An antibody Fv against an Acinetobacter baumannii glycosyltransferase 2-like domain

The binder covers a surface made of a β-strand, a neighbouring helix and the loops around them, where charged and polar side chains mix with a few leucines and valines. The target is a glycosyltransferase 2-like domain-containing protein from Acinetobacter baumannii, possibly just one domain of it.

Target sequence: MFSVLSSIYHKEQPEHFNTCMESIWDNQTLKPTEIVLIEDGPLTPELDQVIAQWQKKLGNVLRVTKLEKNVGTGKAKNIGLQECNYDIVSIVDTDDIYVPERFENRLNFYNKILKFLLLEDKFLNLLRILEIR

Starting Fv: VH: EVQLVESGGGLVQPGGSLRLSCAASGFTDSGRNSHWVRQAPGKGLEWVASIRPRLGVSSYADSVKGRFTISADTSKNTAYLQMNSLRAEDTAVYYCARKADPEDGPLDQLRAFAYWGQGTLVTVSS VL: DIQMTQSPSSLSASVGDRVTITCRASQSINNYLAWYQQKPGKAPKLLIYSASNLQSGVPSRFSGSRSGTDFTLTISSLQPEDFATYYCQQDSIVPRTFGQGTKVEIK

A model of the two together, with the target as the first chain:
């Protein structure tokens, strides 16, 4: 079980966001348990509409939290970590497109690293964030 | 049986410090998010701080930033609120709260505070 | 910060009455609203999550609804144990904020 975390701000293109969402949900061989989206300040009406369409499609899987003002992607994603329900978090950018096996391959890699770290007694400091290209 | 128990409240002078504890029991996961919510006498509820220990992130209300520090000891399933530079307006009952486990219901349920402690009173007065 | 305005601030009612409490958000919060009950000297208790979903163990006489930015908590037939203060809380916009409360008193 794992969370996908992303942030979005007003200059994002609705088509790019839509294509990104298709790539992280519809096209994935392993679907995320939840998608946490941080609205980094007020968005355009067009972005609001696309997000609402995805909320209707995904129901409670897509969890949206709003910030009153833009604080930048780093700060927005740190706030978003508080909102994730799972300790395994994949961070994505809304202007990227992801290959169908991305989450399956990354979770397999994470499980190999965790097994290695447990054998080497290096457990604690690596469970936080697992988003590595 | 899930329980949250706050402790460490008391009377303190303005500018003083206190450390609150929230001991959790009956939770199988000691790394879960912990929250502090306060209620001034005769007033409503105000969110104060949150921590997610395993992810190493915390957040604070503007009214307490720079003065309060939330922390956790996952080996003891205990969250802490270090309160420094206390002011009269910090006088309140301080509750710790947690959300439901992901296994216990739909994700919509997990947005709300399902578990609360009994509260501990902090009084800041000369 | 988003303001959550409850009305009325207090009301008096008799056992068996239908009670309605409203909460208005100053901005759109979707359905990300919870209702809590608090009795004197006790912690809040979660009643309703996501505007209309009943928390496990809460009696079915409690219900919640939404119309735009207006949210309603209804108690269909007030019981003696329902005399309390009720709070709404939004969970859409950071920081999370609570309404000021509605006290339900015995008439």
């Amino acid at each position: 079980m794992f969370s996908v975390l992303s942030s979005i701000y007003h200059k994002e293109q609705p088509e790019h966001f839509n294509t990104c969402m298709e790539s992280i949900w519809d096209n994935q061989t392993l679907k995320p348990t939840e998608i946490v989206l941080i609205e980094d300040g007020p968005l355009t009406p067009e972005l609001d509409q696309v997000i609402a369409q995805w909320q209707k499609k995904l129901g409670n899987v897509l969890r949206v939290t709003k910030l009153e003002k833009n604080v930048g992607t780093g700060k927005a994603k740190n706030i978003g970590l508080q909102e994730c329900n799972y300790d395994i978090v994949s961070i994505v950018d809304t202007d990227d497109i992801y290959v169908p096996e991305r989450f399956e391959n990354r979770l397999n890699f994470y499980n190999k690293i965790l097994k290695f770290l447990l054998l080497e007694d290096k457990f604690l400091n690596l469970l936080r964030i697992l988003e590595i290209r | 049986e899930v329980q949250l128990v706050e402790s460490g409240g008391g009377l303190v002078q303005p500018g003083g410090s206190l450390r609150l504890s929230c001991a959790a029991s009956g939770f199988t996961d000691s790394g879960r998010n912990s929250h502090w919510v306060r209620q001034a006498p005769g007033k409503g509820l105000e969110w104060v701080a949150s921590i997610r220990p395993r992810l190493g992130v915390s957040s604070y209300a503007d009214s307490v930033k720079g003065r309060f520090t939330i922390s956790a000891d996952t080996s003891k399933n205990t969250a802490y609120l270090q309160m420094n530079s206390l002011r009269a307006e910090d006088t309140a009952v301080y509750y710790c709260a947690r959300k439901a486990d992901p296994e216990d219901g739909p994700l919509d349920q997990l947005r709300a505070f399902a578990y609360w402690g009994q509260g501990t009173l902090v009084t800041v007065s000369s | 910060d988003i303001q959550m305005t409850q009305s009325p601030s207090s009301l008096s009612a008799s056992v068996g009455d239908r009670v309605t409490i409203t909460c208005r958000a100053s901005q759109s919060i979707n359905n990300y609203l919870a209702w809590y009950q608090q009795k004197p000297g006790k912690a809040p208790k979660l009643l309703i999550y996501s505007a209309s979903n009943l928390q496990s163990g809460v009696p079915s006489r409690f219900s919640g609804s939404r119309s735009g930015t207006d949210f309603t908590l209804t108690i269909s037939s007030l019981q003696p144990e329902d005399f309390a203060t009720y709070y709404c809380q939004q969970d859409s916009i950071v920081p999370r904020t609570f309404g000021q409360g509605t006290k339900v008193e015995i008439k």

Numbering is sequential along each chain. Binder residues carry VH or VL, and unlabelled residues belong to the target. The strand around Lys66 faces VL CDR-L3, the helix around Gln82 faces VH CDR-H2, and VH CDR-H3 reaches the loops at Asn60 and Asn85. Each round makes one mutation in the parent, the best design so far, and is compared with it. All structures and effects on binding are computed, not measured, and may be mistaken.

Round 1. VH Leu55Ser, in CDR-H2, leaves predicted binding essentially unchanged. The leucine lies against Leu81, Asp87 and Arg128, whereas serine makes no consistent contact. Nearby, VH Arg52 loses its salt bridge to Asp87 but picks up packing on Leu81 and hydrogen bonds to the backbone of Leu81 and Asp87. That rearrangement may offset the missing leucine. The parent is kept.

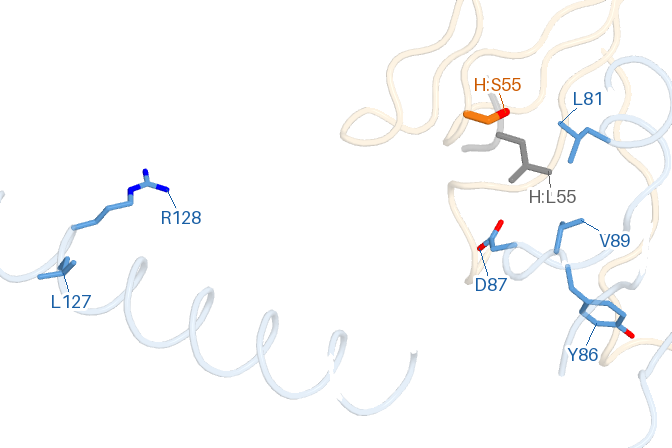
VH Leu55Ser near Leu81, Asp87 and Arg128, with the old side chain in gray, the new one in orange and target residues in blue. The close-ups each come from a single predicted structure, whose polar contacts are dashed; some don't hold up in repeat predictions, and the text doesn't count them.

Round 2. With VL Ser92Asp, in CDR-L3, predicted binding is sharply reduced. The serine pairs with Lys66 through a backbone-to-backbone hydrogen bond. Aspartate keeps that bond and adds packing and a salt bridge with the same lysine, so the contacts do not explain the loss. One possibility is that a side chain larger than serine sits poorly so close to the strand. The serine stays.

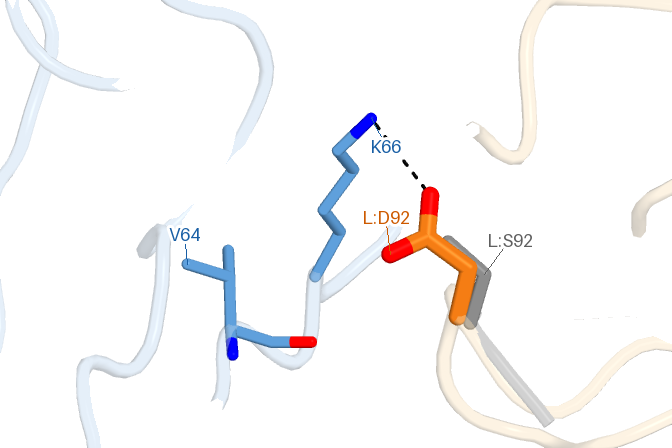
VL Ser92Asp beside Val64 and Lys66.

Round 3. VL Ser92Leu probably reduces predicted binding, though the result is uncertain. The backbone bond to Lys66 disappears, and the leucine only grazes Arg63, Val64, Thr65 and Glu83. The pose shifts too, with VH Leu107 leaving Asn60 for Glu34 and Asn85. Extra bulk may be pushing the loop off the strand, and the mutation is dropped.

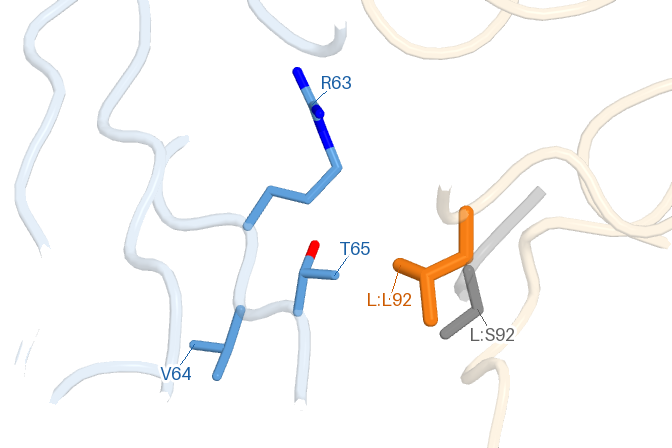
VL Ser92Leu near Arg63, Val64 and Thr65, with the old binder superimposed on the new pose.

Round 4. VL Tyr32Lys, in CDR-L1, causes a large reduction in predicted binding. Tyrosine hydrogen-bonds to Gln55, on a target helix, while lysine finds no stable partner. A rigid ring presumably holds its hydroxyl at the right distance in a way that a flexible, charged chain cannot imitate. The parent stands.

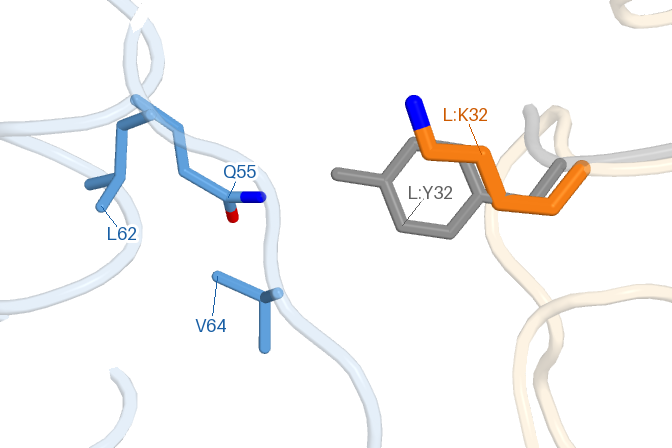
VL Tyr32Lys with Gln55, Leu62 and Val64.

Round 5. Predicted binding is improved by VL Val94Leu, in CDR-L3. Valine makes a backbone hydrogen bond with Lys66 and packs against Leu67. Leucine preserves both and reaches Thr65 as well. The longer aliphatic side chain appears to cover more of the strand without disturbing the main-chain pairing. This design becomes the parent.

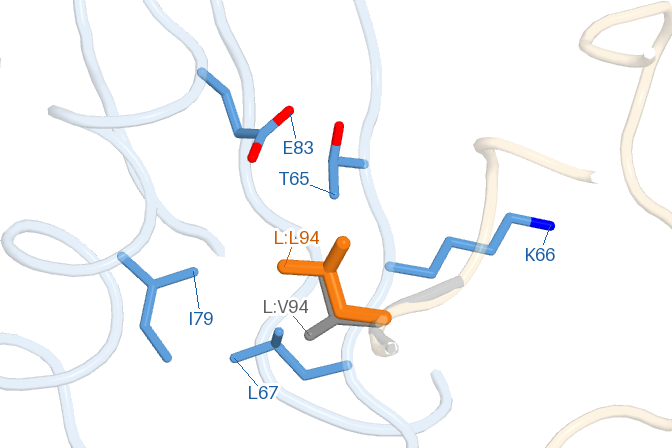
VL Val94Leu among Thr65, Lys66, Leu67, Ile79 and Glu83.

Round 6. VH Val57Leu, in CDR-H2, improves predicted binding. Valine rests on Leu81 and Gln82. Leucine extends that packing to Asn78, one helical turn away, and its backbone hydrogen-bonds to Gln82. VH Arg52 also gains a bond to the Leu81 backbone and VL Tyr32 one to the Val64 backbone, although VH Leu55 leaves Asp87. A closer fit along the helix is the likely benefit, and the mutation is carried forward.

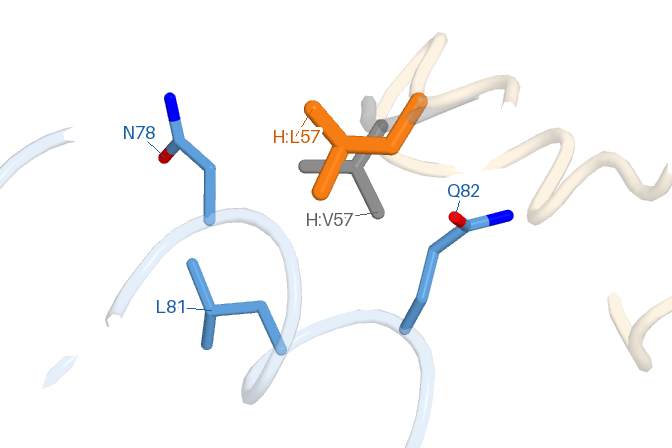
VH Val57Leu against Asn78, Leu81 and Gln82.

Round 7. VH Ala100Pro, in CDR-H3, gives improved predicted binding. Neither alanine nor proline has a lasting contact with the target, and the changes appear further along the loop. VH Leu107 now packs on Glu34, and VH Arg111 forms a salt bridge with Glu34 and lies against Arg63, while VH Pro102 comes away from Asn85. Proline restricts the backbone, so it plausibly favors a loop shape that presents these side chains well. It joins the two leucines in the parent.

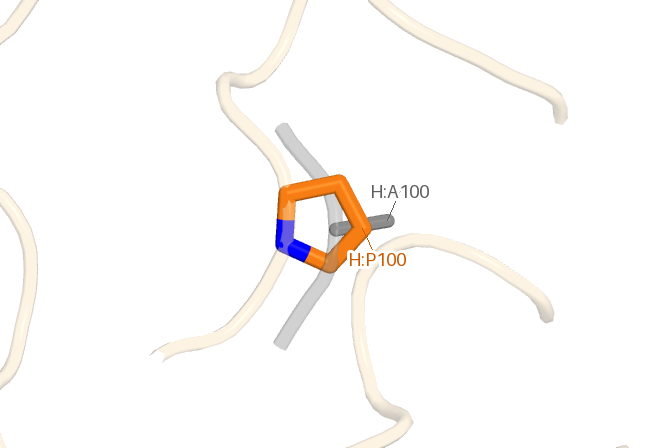
VH Ala100Pro, with no target residue near enough to be drawn.

Round 8. For VL Tyr32Asp, predicted binding is reduced. In the current parent the tyrosine hydrogen-bonds to Gln55 and the Val64 backbone and packs against Arg63 and Val64. Aspartate merely brushes Val64, and the salt bridge from VH Arg111 to Glu34 is lost too. A negative charge near Arg63 seems no substitute for the reach and flat surface of tyrosine, which is retained.

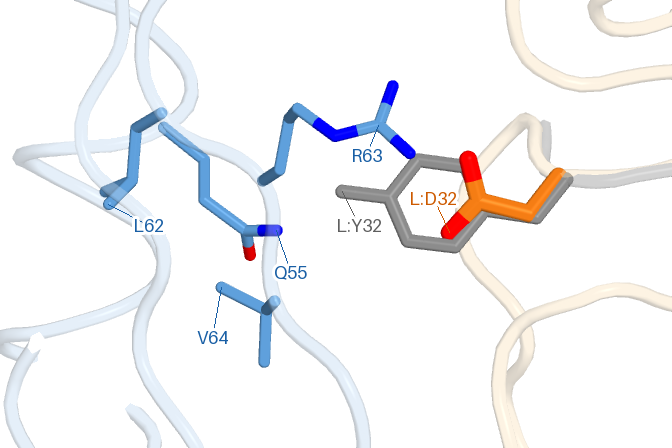
VL Tyr32Asp with Gln55, Leu62, Arg63 and Val64.

Round 9. VL Ser28Gln, in CDR-L1, makes no appreciable difference to predicted binding. The serine's backbone hydrogen-bonds to Lys66, whereas glutamine has only a glancing contact with that residue. This suggests a peripheral position where the bond contributes little. The parent does not change.

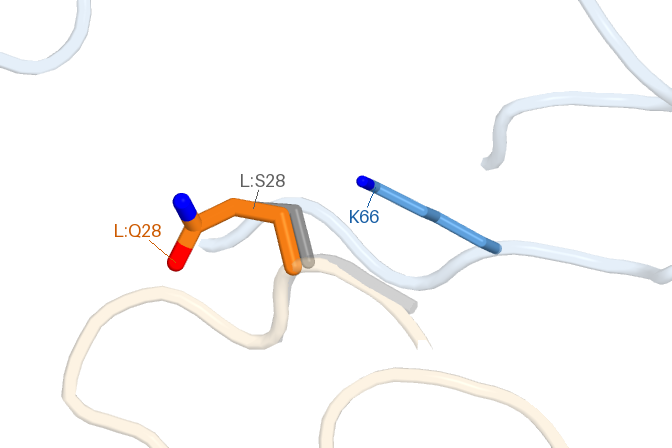
VL Ser28Gln next to Lys66.

Round 10. VH Leu57Phe strongly reduces predicted binding. The parent's leucine packs on Leu81 and Gln82. The ring lies on Asn78 and Leu81 instead, holding Gln82 through a backbone hydrogen bond. VH Arg52 loses its bond to the Leu81 backbone, and VH Arg111 lets go of Glu34 and its packing on Arg63. The site seems to need an aliphatic shape, with a rigid ring changing how the Fv sits. Leucine remains.

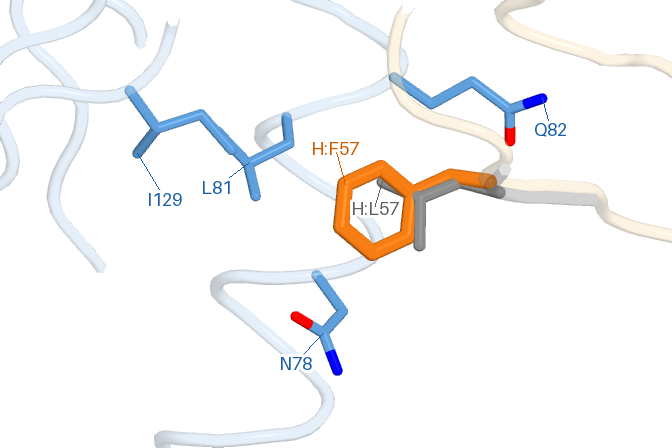
VH Leu57Phe near Asn78, Leu81, Gln82 and Ile129.

Round 11. Predicted binding is reduced with VL Leu94Asn. Asparagine gives up the packing on Thr65 and Leu67 and the backbone bond with Lys66, and hydrogen-bonds to Gln82 instead. In the shifted pose, VH Asn33, VH Arg52 and VH Ser59 all lose contacts with Gln82, and new CDR-L1 contacts along the strand do not make up the difference. Since the two residues are similar in size, the leucine's nonpolar character is probably what matters, and it is kept.

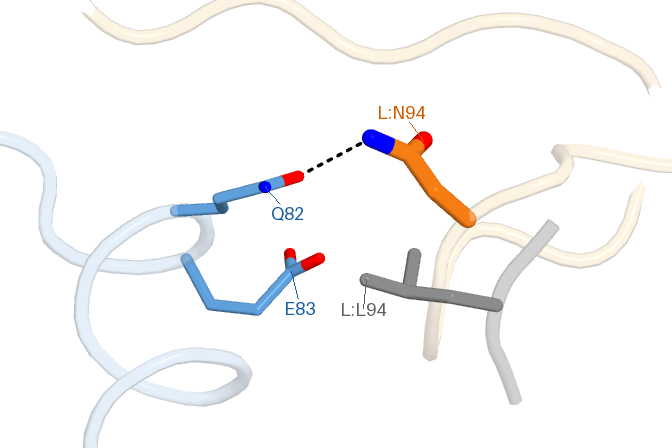
VL Leu94Asn beside Gln82 and Glu83, with the old binder superimposed on the new pose.

Round 12. VH Leu107Phe, in CDR-H3, reduces predicted binding. Phenylalanine keeps the leucine's packing on Glu34, Asn60 and Tyr86 and adds Thr33. However, VH Arg111 loses its salt bridge to Glu34 and its packing on Arg63, and VH Leu57 slips off Gln82. The larger ring may win its local contact at the expense of the surrounding fit. It is not adopted.

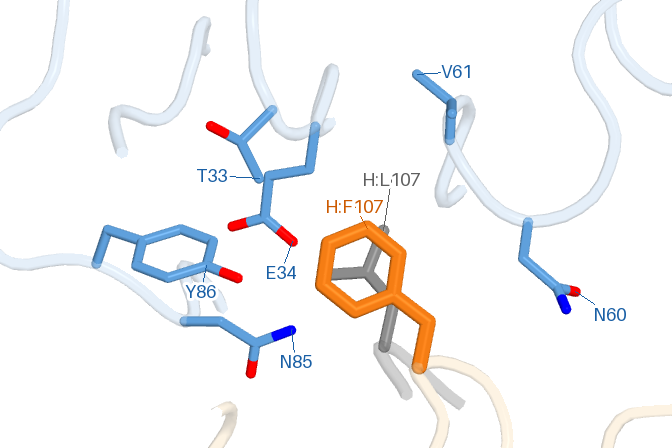
VH Leu107Phe among Thr33, Glu34, Asn60 and Tyr86.

Round 13. After the charge reversal VH Arg111Asp, in CDR-H3, predicted binding is reduced. Arginine packs against Arg63 despite their like charges, while forming a salt bridge with Glu34 and a hydrogen bond to the Glu83 backbone. Aspartate trades all this for a salt bridge with Arg63. Meanwhile VL Asp91 loses its own salt bridge and backbone bond to Arg63, and VL Tyr32 stops packing there. The new acid appears to compete for a residue that VL already engages. The arginine stays.

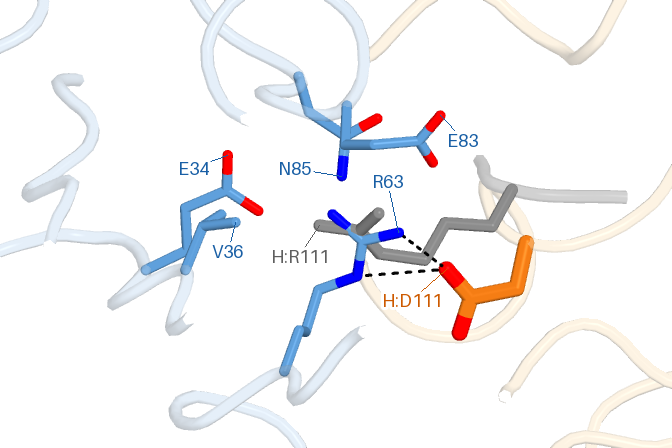
VH Arg111Asp with Glu34, Val36, Arg63 and Glu83.

Round 14. VL Tyr32Trp leaves predicted binding much reduced. Tryptophan makes only marginal contact with Gln55 and Asn60, losing the tyrosine's hydrogen bonds and its packing on Arg63 and Val64. VH Leu107 and VH Arg111 also leave Glu34. Taken with lysine and aspartate, this suggests that the site needs the particular size and hydroxyl of tyrosine, and that an aromatic ring alone is not enough. The parent is retained.

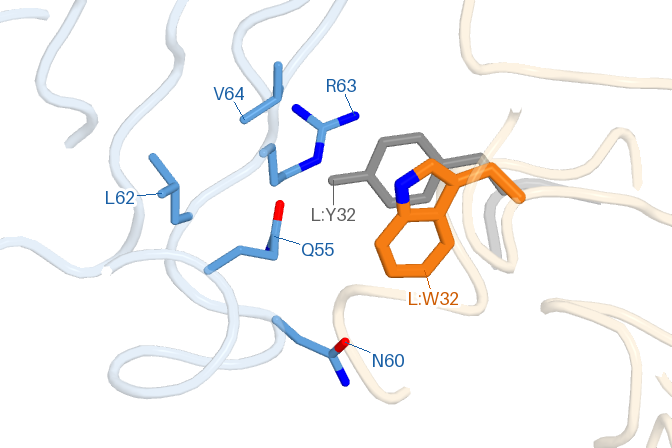
VL Tyr32Trp near Gln55, Asn60, Arg63 and Val64.

Round 15. With VL Ser92Asn, predicted binding is reduced. Asparagine preserves the backbone pairing with Lys66, packs on that lysine and adds a hydrogen bond to the Val64 backbone. Across the interface, though, VH Leu107 and VH Arg111 lose Glu34. Acidic, nonpolar and neutral polar replacements all seem to fare worse than serine, which points to size as the shared problem. Serine is kept.

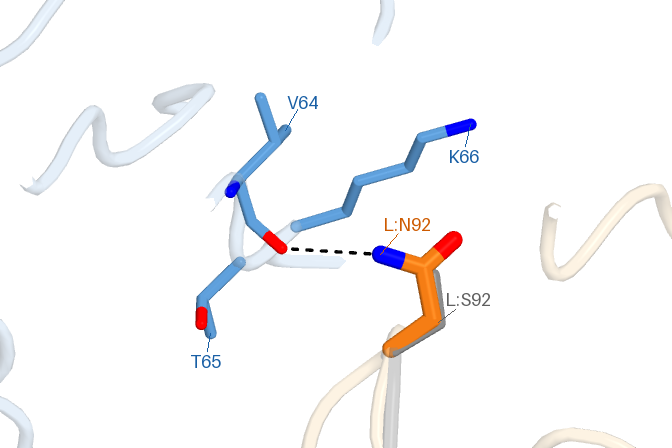
VL Ser92Asn alongside Val64, Thr65 and Lys66.

Round 16. VH Leu57Arg brings a steep reduction in predicted binding. Arginine hydrogen-bonds to Asn78, packs on Gln82 and bonds to it through the backbone, but no longer covers Leu81. As with phenylalanine, VH Arg52 loses the Leu81 backbone and VH Arg111 loses Glu34. Both large replacements seem to unseat the Fv, and this one also gives up a hydrophobic contact. The mutation is discarded.

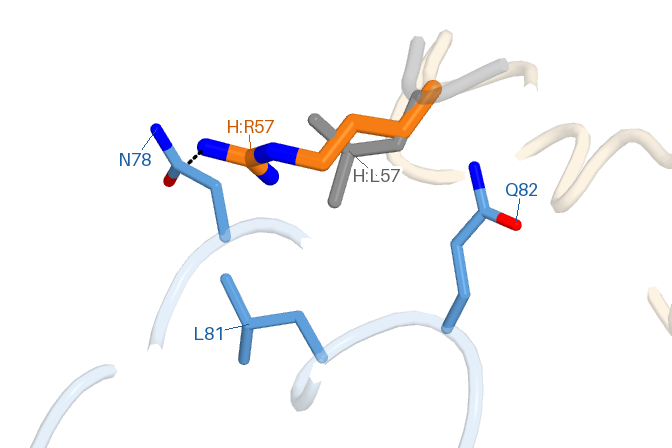
VH Leu57Arg against Asn78, Leu81 and Gln82.

The best design is the parent formed in round 7, carrying VH Val57Leu/Ala100Pro and VL Val94Leu. Its predicted binding is greatly improved over the start, and its interface is modelled with confidence.

Final Fv: VH: EVQLVESGGGLVQPGGSLRLSCAASGFTDSGRNSHWVRQAPGKGLEWVASIRPRLGLSSYADSVKGRFTISADTSKNTAYLQMNSLRAEDTAVYYCARKPDPEDGPLDQLRAFAYWGQGTLVTVSS VL: DIQMTQSPSSLSASVGDRVTITCRASQSINNYLAWYQQKPGKAPKLLIYSASNLQSGVPSRFSGSRSGTDFTLTISSLQPEDFATYYCQQDSILPRTFGQGTKVEIK

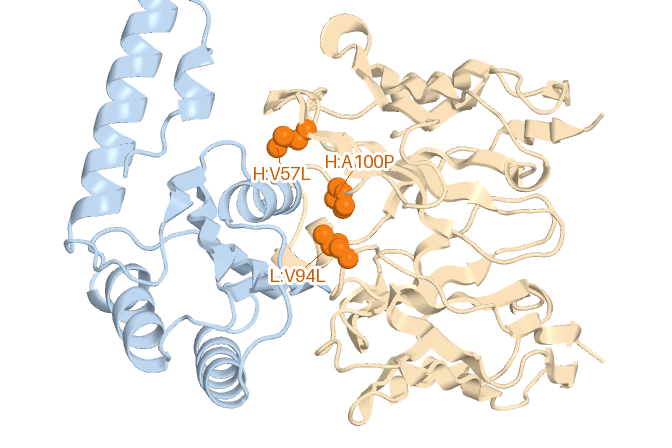
The final complex, with the target in pale blue, the binder in pale orange and the side chains that differ from the start as orange spheres.

On this target, the predictions favor medium-sized aliphatic side chains on both the helix and the strand. Leucine at VH 57 covers Leu81 and Gln82, and leucine at VL 94 covers Thr65 and Leu67. Along the strand, they favor keeping the backbone pairing with Lys66, a small serine at VL 92, and tyrosine at VL 32 to span Gln55, Arg63 and Val64.

In CDR-H3 they favor proline at VH 100, apparently for loop shape, with leucine at VH 107 and arginine at VH 111 meeting Glu34. That salt bridge is missing from most of the later variants with reduced predicted binding. VH Arg52 and VH Arg54 pair with Asp87, VL Asp91 with Arg63 and VL Arg96 with Glu83, although none of these is tested by mutation. VH 55 and VL 28 each tolerate the one polar replacement tried.

The predictions argue against phenylalanine at VH 57 or VH 107, arginine at VH 57, asparagine at VL 94, an acid at VH 111, enlarging VL Ser92 and replacing VL Tyr32. A new local salt bridge or hydrogen bond often accompanies reduced predicted binding here, so each mutation is best judged by what happens across the whole interface.